# Side-chain swaps in a nanobody against a bacterial flavodoxin-like protein

The target is a bacterial protein containing a flavodoxin-like domain: MKVLIIYHSEHHGNTEKIAKVISSALDAELIKSQNIDIDNVDQYDLIGFGSGIYHGSFHQDVHSFIDTLPEQVGKKSFVFSTTGSKAYSARAHETFKSKLKEKGFEVIGEFSCLGFDTALSSEGINKGRPNAEDLKAAKEFAKGLKYL

The starting binder is a nanobody (VHH): EVQLVESGGGLVQPGGSLRLSCAASGFTISDYFMSWVRQAPGKGLEWIGRITKGGNTYYNPSLKSLVTISRDNSKNTLYLQMNSLRAEDTATYYCAKTSYGLISFKVQRSDFDYWGQGTTVTVSS

The predicted pose of the binder on its target:
């Protein structure tokens, strides 16, 4: 099974930490959304999409990549995020999952955890997140995908 | 103690072939992502390719017609087969270990958990 993870991560590296754990668990290749140099995903059986939550949404880079793909009938996918508040992640996930389904993807799972966020103050919130427990949860999430 | 020891380098004529070996100890290579990286004199690091834990291979597009990565899990050894060698293939060749895969055009030493000492390949008449 060939797995690709496409993700966007900012200065704190919150989403990148989660992406690396999932990559290890799924034997997946990683590509940052800023560095995307592929225009098809036919060789991959499962594709993960990861982002921080920005204004209630996944980053535009990840959205734009989906827009460039041809129809992906029956291709399996999953989504994950890091967020300053879990209240915002549920809506962002629903919007992005709907976009994937419209492109023909099957969404087989989703994961989210808190991340260190300085958007509202330099001191920030959720300092130290993602932590070891968050990484363990991401690993267990990824292991669960293998049975699907 | 984790160790990666590259071997098989040396002088080879243009158009020749060479197989490099990377003997691993202190860990099982099939539990990790294993990469080949090279550095030509005075140049930066250039990623050659990777073999995943499950045995899938990925290559730098500019090199994929020239190289093949394989491993022998019973010998805990990674291989790089190089064909149709040219003068620009002169470099020090390293194997490196990570717990994750990364597709990146700019490889840094900090991207990998462990590096070998390298083996030097010189392509010259």
């Amino acid at each position: 099974m060939k797995v690709l993870i496409i993700y966007h991560s900012e200065h704190h590296g919150n989403t990148e930490k989660i992406a690396k754990v999932i990559s290890s668990a799924l034997d997946a290749e990683l590509i940052k959304s800023q560095n995307i140099d592929i225009d098809n995903v036919d060789q991959y059986d499962l594709i993960g999409f990861g982002s921080g939550i920005y204004h209630g949404s996944f980053h535009q880079d990840v959205h734009s990549f989906i827009d460039t793909l041809p129809e992906q009938v029956g291709k399996k996918s999953f989504v994950f995020s890091t967020t300053g508040s879990k209240a915002y992640s549920a809506r962002a996930h629903e919007t992005f999952k709907s976009k994937l389904k419209e492109k023909g993807f099957e969404v087989i799972g989703e994961f989210s955890c808190l991340g260190f966020d300085t958007a509202l103050s330099s001191e920030g919130i959720n300092k130290g997140r993602p932590n070891a427990e968050d990484l363990k949860a991401a690993k267990e999430f990824a292991k669960g995908l293998k049975y699907l | 103690e984790v160790q990666l020891v590259e071997s098989g380098g040396g002088l080879v004529q243009p158009g020749g072939s060479l197989r490099l070996s990377c003997a691993a100890s202190g860990f099982t290579i099939s539990d990790y992502f294993m990469s080949w990286v090279r550095q030509a004199p005075g140049k930066g690091l250039e990623w050659i390719g990777r073999i995943t834990k499950g045995g899938n291979t990925y290559y730098n597009p500019s090199l994929k017609s020239l190289v093949t990565i394989s491993r022998d899990n019973s010998k805990n050894t990674l291989y790089l087969q190089m064909n149709s060698l040219r003068a620009e293939d002169t470099a020090t060749y390293y194997c490196a270990k990570t717990s994750y895969g990364l597709i990146s055009f700019k490889v840094q030493r900090s991207d990998f958990d462990y590096w070998g000492q390298g083996t030097t390949v010189t392509v010259s008449s």

The site runs from a target helix bearing Lys20, Ser23 and Ser24, through a loop at Asp27 and Ala28, into a strand bearing Glu29, Leu30 and Ile31. Target Lys2, Asp37 and Tyr44 lie nearby. The nanobody's CDR1 and CDR2 loops gather around Asp27 and Glu29, while CDR3 follows the helix and strand. Residues are numbered sequentially along each chain, not by an antibody scheme.

All structures and binding changes here are computed predictions, not measurements.

Variant 1. Consider T52V+I103H. In CDR2, Thr52 touches target Asp27 and hydrogen-bonds to it. In CDR3, Ile103 lies against target Glu29 and Ile31 and pairs its backbone with that of Leu30. Relative to the starting design, predicted affinity is raised, and this variant becomes the running best. Val52 keeps the contact with Asp27 without the hydrogen bond, His103 keeps the isoleucine's contacts and adds a hydrogen bond to Glu29, and binder Phe33 now reaches target Ser24. Because the swaps come together, neither can take the credit alone.

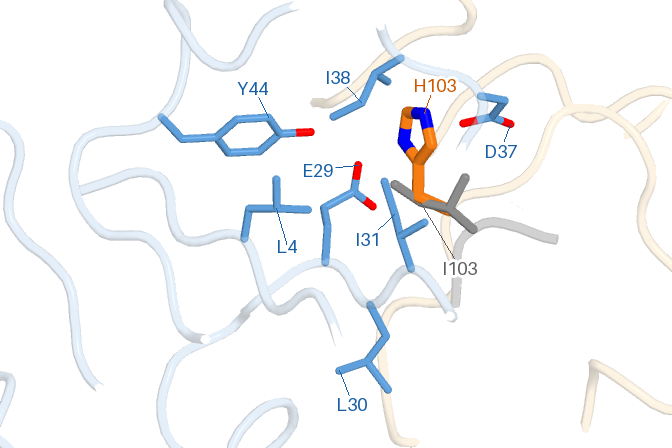
The I103H swap, with the old side chain gray, the new one orange and target residues, including Glu29, Leu30 and Ile31, blue. In every panel, a dashed line is a polar contact in that particular model; only those that persist from model to model count as bonds in the text.

Variant 2. G101W puts the largest side chain on a CDR3 glycine whose backbone hydrogen-bonds to target Ser23 and to the backbone of Leu30. Given this swap, predicted binding drops sharply. The model finds no reliable placement for the binder, so new contacts cannot be described. Backbone bonding draws the chains close together, probably leaving no room for an indole ring.

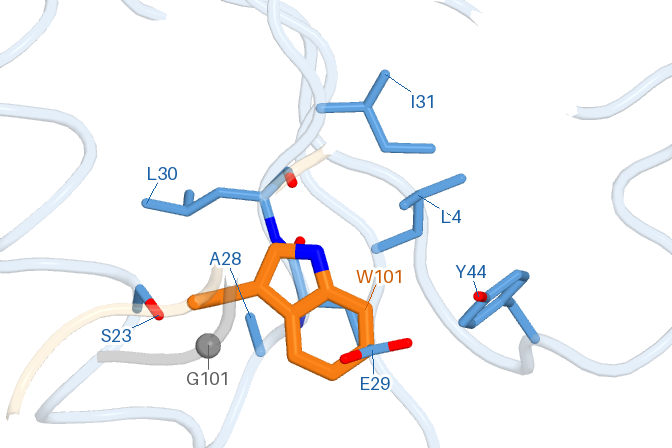
G101W, laid onto the earlier design's pose, near target Ser23, Ala28, Glu29 and Leu30.

Variant 3. Y58V+F105H changes two aromatic residues: Tyr58 in CDR2, which rests against target Lys2, Glu29 and Tyr44, and Phe105 in CDR3, which meets target Asp37. If this pair is tested, it should come out far behind the running best. No dependable complex is predicted. Valine may be too short to cover the surface under the tyrosine, although the histidine could also contribute to the loss.

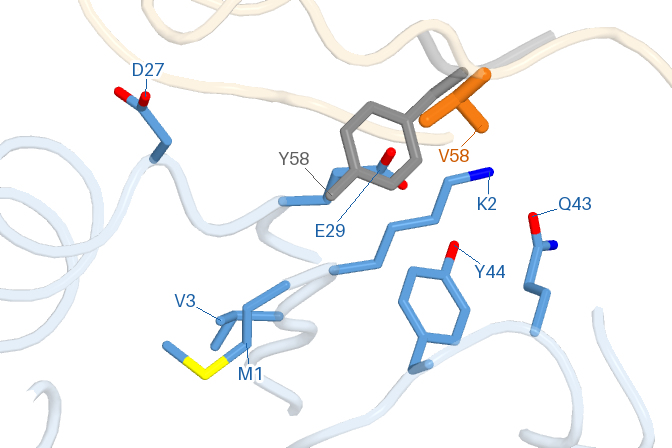
Y58V beside target Lys2, Glu29 and Tyr44.

Variant 4. Consider F33Y+S104D. Phe33 in CDR1 touches target Ser24 and Asp27, while Ser104 in CDR3 has no consistent partner on the target. Relative to the running best, predicted affinity is lowered, and the binder's position becomes uncertain. The added hydroxyl may crowd the target loop, or the new carboxylate may be unwelcome near an acidic site. This variant cannot separate the two.

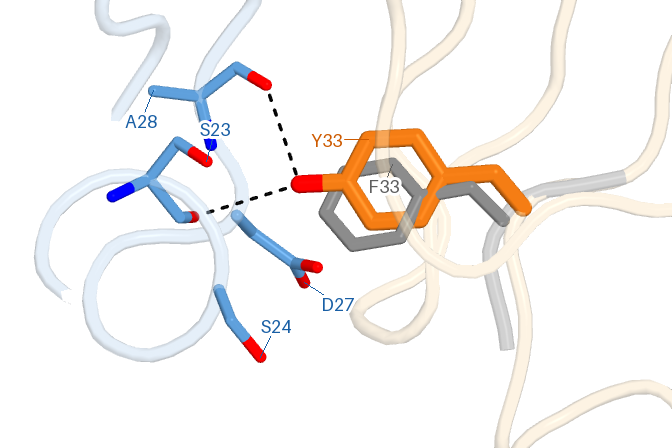
F33Y with target Ser23, Ser24, Asp27 and Ala28.

Variant 5. V52R replaces the binder's small valine, which sits against target Asp27, with a long cationic residue. With this swap, modelled binding drops steeply, and no convincing bound arrangement emerges. A salt bridge might look attractive, but binder Lys53 and Gly54 already hold Asp27 through their backbones. Threonine and valine are both accommodated here, which suggests a space suited to a compact residue.

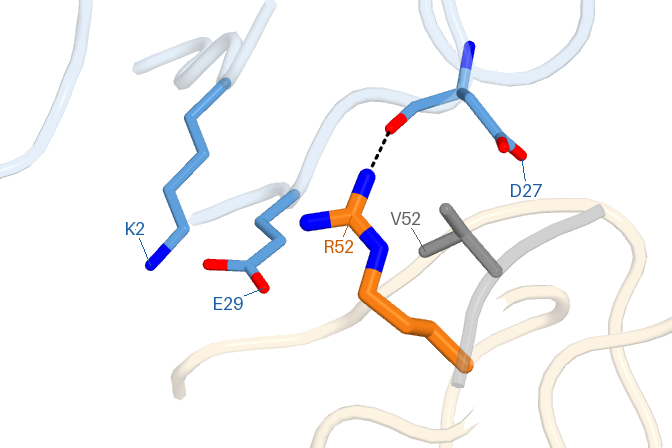
V52R near target Lys2, Asp27 and Glu29.

Variant 6. Y58K+G101N removes the binder's ring from target Lys2, Glu29 and Tyr44, and adds a side chain to the glycine that bonds to target Ser23 and Leu30. If tested, the variant should fall well behind the running best. Its predicted geometry is too uncertain to read. Lost aromatic contact and crowding in CDR3 are both plausible causes.

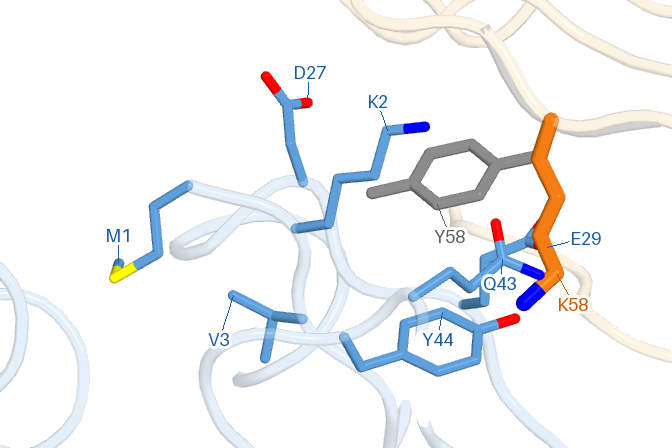
Y58K, with the variant laid onto the earlier design's pose, beside target Lys2, Glu29 and Tyr44.

Variant 7. Consider Y58K alone, which replaces the same ring over target Lys2, Glu29 and Tyr44 but leaves binder Gly101 intact. Computed affinity is greatly lowered relative to the running best, with no trustworthy placement. This swap is therefore enough to cause a large predicted loss. Lysine could in principle pair with Glu29, but it lacks a broad, flat face and brings positive charge near Lys2. A need for the ring would also fit the valine result in variant 3.

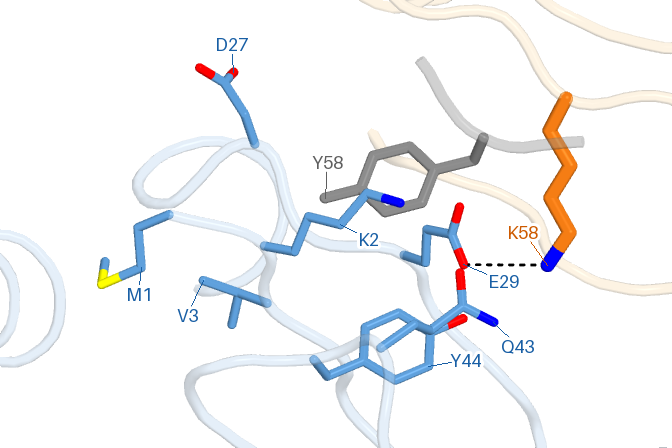
Y58K among target Lys2, Glu29, Gln43 and Tyr44.

Variant 8. G101A adds only a methyl group where the binder's backbone meets target Ser23 and Leu30. Given this swap, predicted binding drops sharply, and the model cannot settle on a complex. Such a small addition is more informative than tryptophan. Either there is almost no free space, or the loop needs a backbone conformation that only glycine adopts easily.

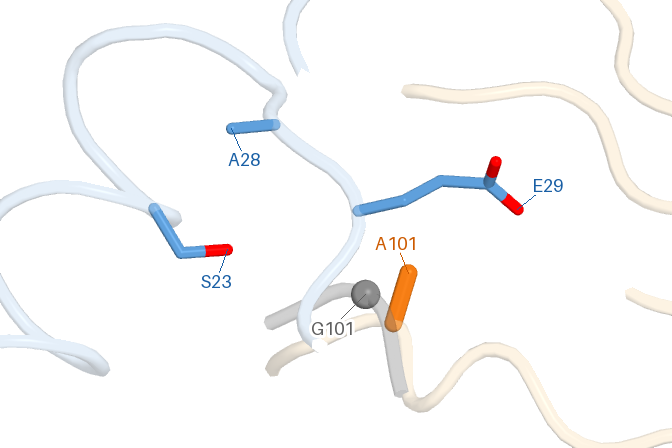
G101A next to target Ser23, Ala28 and Glu29.

Variant 9. G101K gives the same glycine, bonded to target Ser23 and Leu30, a flexible, positively charged side chain near target Asp27 and Glu29. If it is tested, it should come out far behind the running best. No reliable contacts can be assigned. Any attraction to the acids apparently fails to repay the cost of replacing glycine.

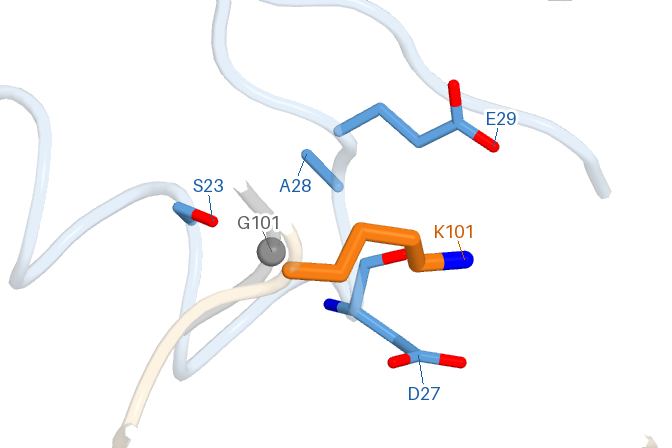
G101K with target Ser23, Asp27, Ala28 and Glu29.

Variant 10. Consider G101S, which places a small polar residue at the binder's backbone contact with target Ser23 and Leu30. Relative to the running best, expected affinity is greatly lowered, and the binding mode is again unresolved. Large, small, charged and polar replacements all fare alike, so the likely problem is having any side chain here.

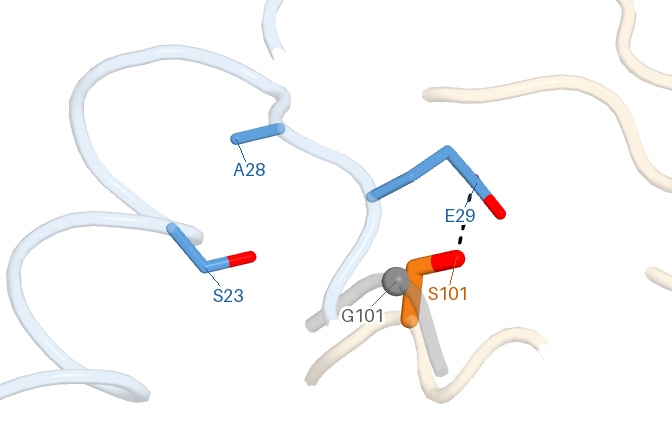
G101S beside target Ser23, Ala28 and Glu29.

Variant 11. S99D changes a CDR3 serine that hydrogen-bonds to target Ser24 through its backbone. Given this swap, predicted binding rises substantially, and the running best now carries T52V+S99D+I103H. Asp99 keeps the backbone bond and adds a side-chain hydrogen bond to Ser24, while binder Lys53 gains a bond to that serine's side chain. A carboxylate is a good acceptor for a hydroxyl group, and the gain probably comes from this fuller polar network on the target helix.

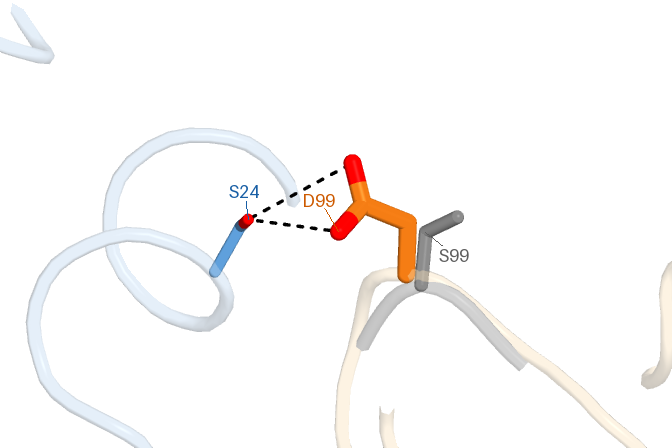
S99D and target Ser24.

Variant 12. H103I restores the binder's starting isoleucine. The histidine touches target Glu29 and Ile31, hydrogen-bonds to Glu29 and pairs with the backbone of Leu30. If this swap is tested, it should come out ahead of the running best, so it is kept, leaving T52V+S99D. Ile103 gives up only the hydrogen bond to Glu29, and binder Arg50 now lies against that glutamate, its salt-bridge partner. A hydrophobic neighbour for Ile31 may be worth more than an extra polar bond. The result hints that T52V supplied the gain in variant 1, but the background has changed and that swap is never made alone.

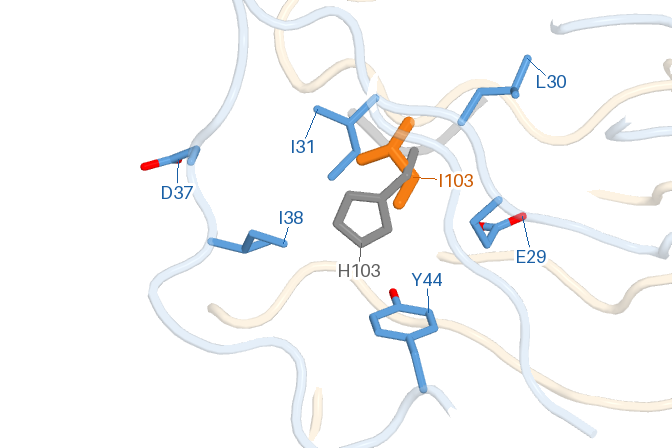
H103I alongside target Glu29, Leu30 and Ile31.

Variant 13. Consider F33S, which exchanges the CDR1 ring lying against target Ser24 and Asp27 for a small polar group. Predicted affinity is greatly lowered relative to the running best, and the binder has no well-defined position. The phenyl ring probably fills space at the junction of the target's helix and loop that serine leaves empty.

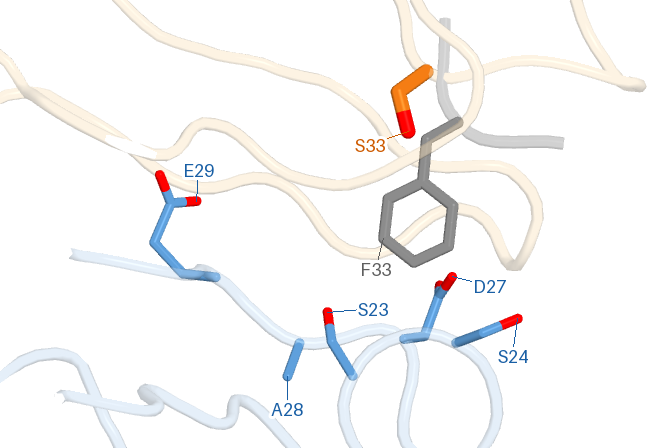
F33S near target Ser23, Ser24, Asp27 and Ala28.

Variant 14. K53R keeps the positive charge of a CDR2 lysine that hydrogen-bonds to the backbone and side chain of target Ser24. The lysine also touches target Asp27 and bonds to it through its own backbone. Given this swap, modelled binding drops sharply. Arg53 retains the Ser24 bonds and forms a salt bridge with Asp27, but its backbone bond to Asp27 disappears, as does the side-chain bond from binder Asp99 to Ser24. The bulkier guanidinium group seems to disturb a network that matters more than the added salt bridge.

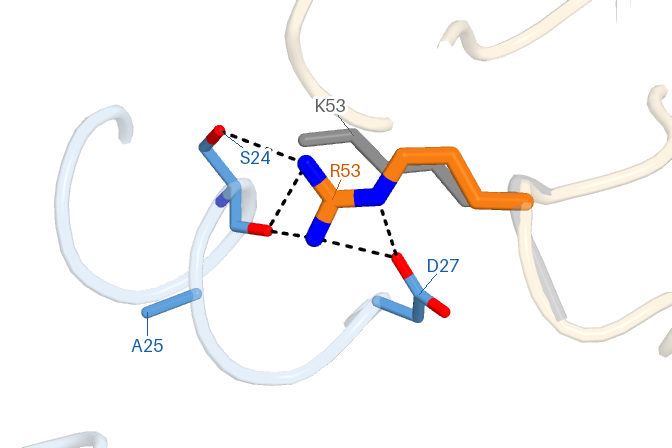
K53R with target Ser24, Ala25 and Asp27.

Variant 15. Y100L puts a branched aliphatic residue in place of the CDR3 tyrosine that leans on target Lys20. If tested, it should come out far behind the running best. The prediction gives no secure arrangement to inspect. An aromatic face can lie along a lysine's carbon chain and attract its charge, and leucine may be a poor substitute in that role.

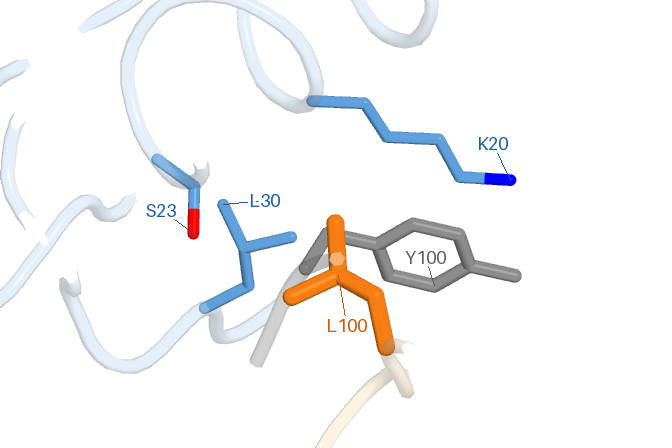
Y100L beside target Lys20, Ser23 and Leu30.

Variant 16. Consider F33Y on its own, adding a hydroxyl to the binder ring that contacts target Ser24 and Asp27. Relative to the running best, computed affinity is greatly lowered. Tyr33 trades those contacts for a hydrogen bond to the backbone of target Ala28. Binder Tyr58 gains bonds to the target backbone at Val3 and Asp27, and binder Phe105 reaches target Ile38. However, binder Asp99 loses its bonds to Ser24, and binder Lys53 loses its bond to the Ser24 backbone. The hydroxyl appears to shift the binder away from the helix, at a cost the new contacts do not offset.

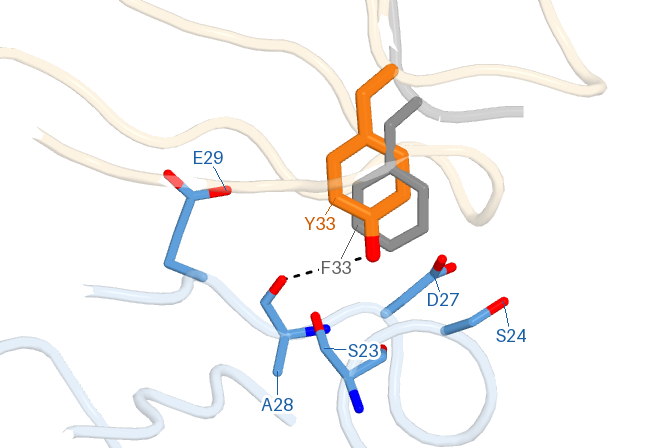
F33Y among target Ser24, Asp27, Ala28 and Glu29.

Variant 17. F33G+Y100G removes the binder ring against target Ser24 and Asp27 together with the one against target Lys20. Given this pair, predicted binding drops steeply, and no credible complex is found. Lost contact surface and more flexible loops are likely causes. Their shares are unknown, although single swaps at each position also bring predicted losses.

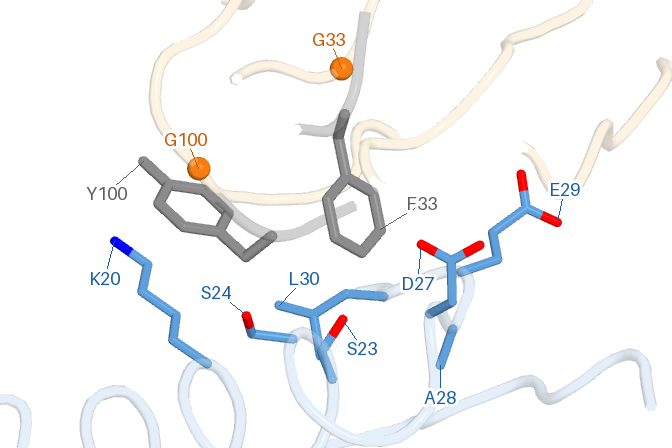
F33G+Y100G with target Lys20, Ser24, Asp27 and Leu30.

The best design overall is variant 12, carrying T52V+S99D. It is predicted to bind far better than the starting design, with moderate confidence in the modelled interface.

Its sequence is: EVQLVESGGGLVQPGGSLRLSCAASGFTISDYFMSWVRQAPGKGLEWIGRIVKGGNTYYNPSLKSLVTISRDNSKNTLYLQMNSLRAEDTATYYCAKTDYGLISFKVQRSDFDYWGQGTTVTVSS

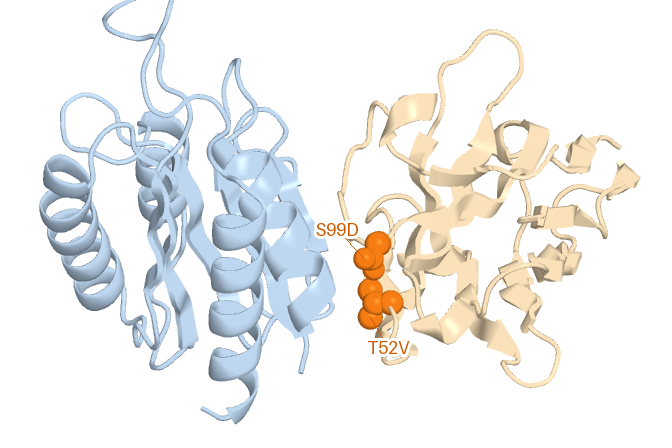
The final complex, with the target pale blue, the binder pale orange and the side chains changed by T52V+S99D as orange spheres.

Against this target, the predictions favor a closely fitted polar network around Ser24 and Asp27. On the binder, that means aspartate at 99, lysine rather than arginine at 53, and the backbones of Lys53 and Gly54 bonded to Asp27. Beside them, they favor a compact residue such as valine at 52, and phenylalanine at 33, where both serine and tyrosine fare poorly.

Along the target strand, they favor glycine at binder position 101 and isoleucine over histidine at 103, each paired with the backbone of target Leu30. They also favor tyrosine at 58, over target Lys2, Glu29 and Tyr44, and at 100, against target Lys20. Binder Arg50, Asn56, Leu102 and Phe105 complete the modelled interface, though no variant isolates their contributions. The swaps to avoid are those that add any side chain at 101, remove the rings at 33, 58 or 100, or introduce a long cationic residue merely because a target acid is nearby.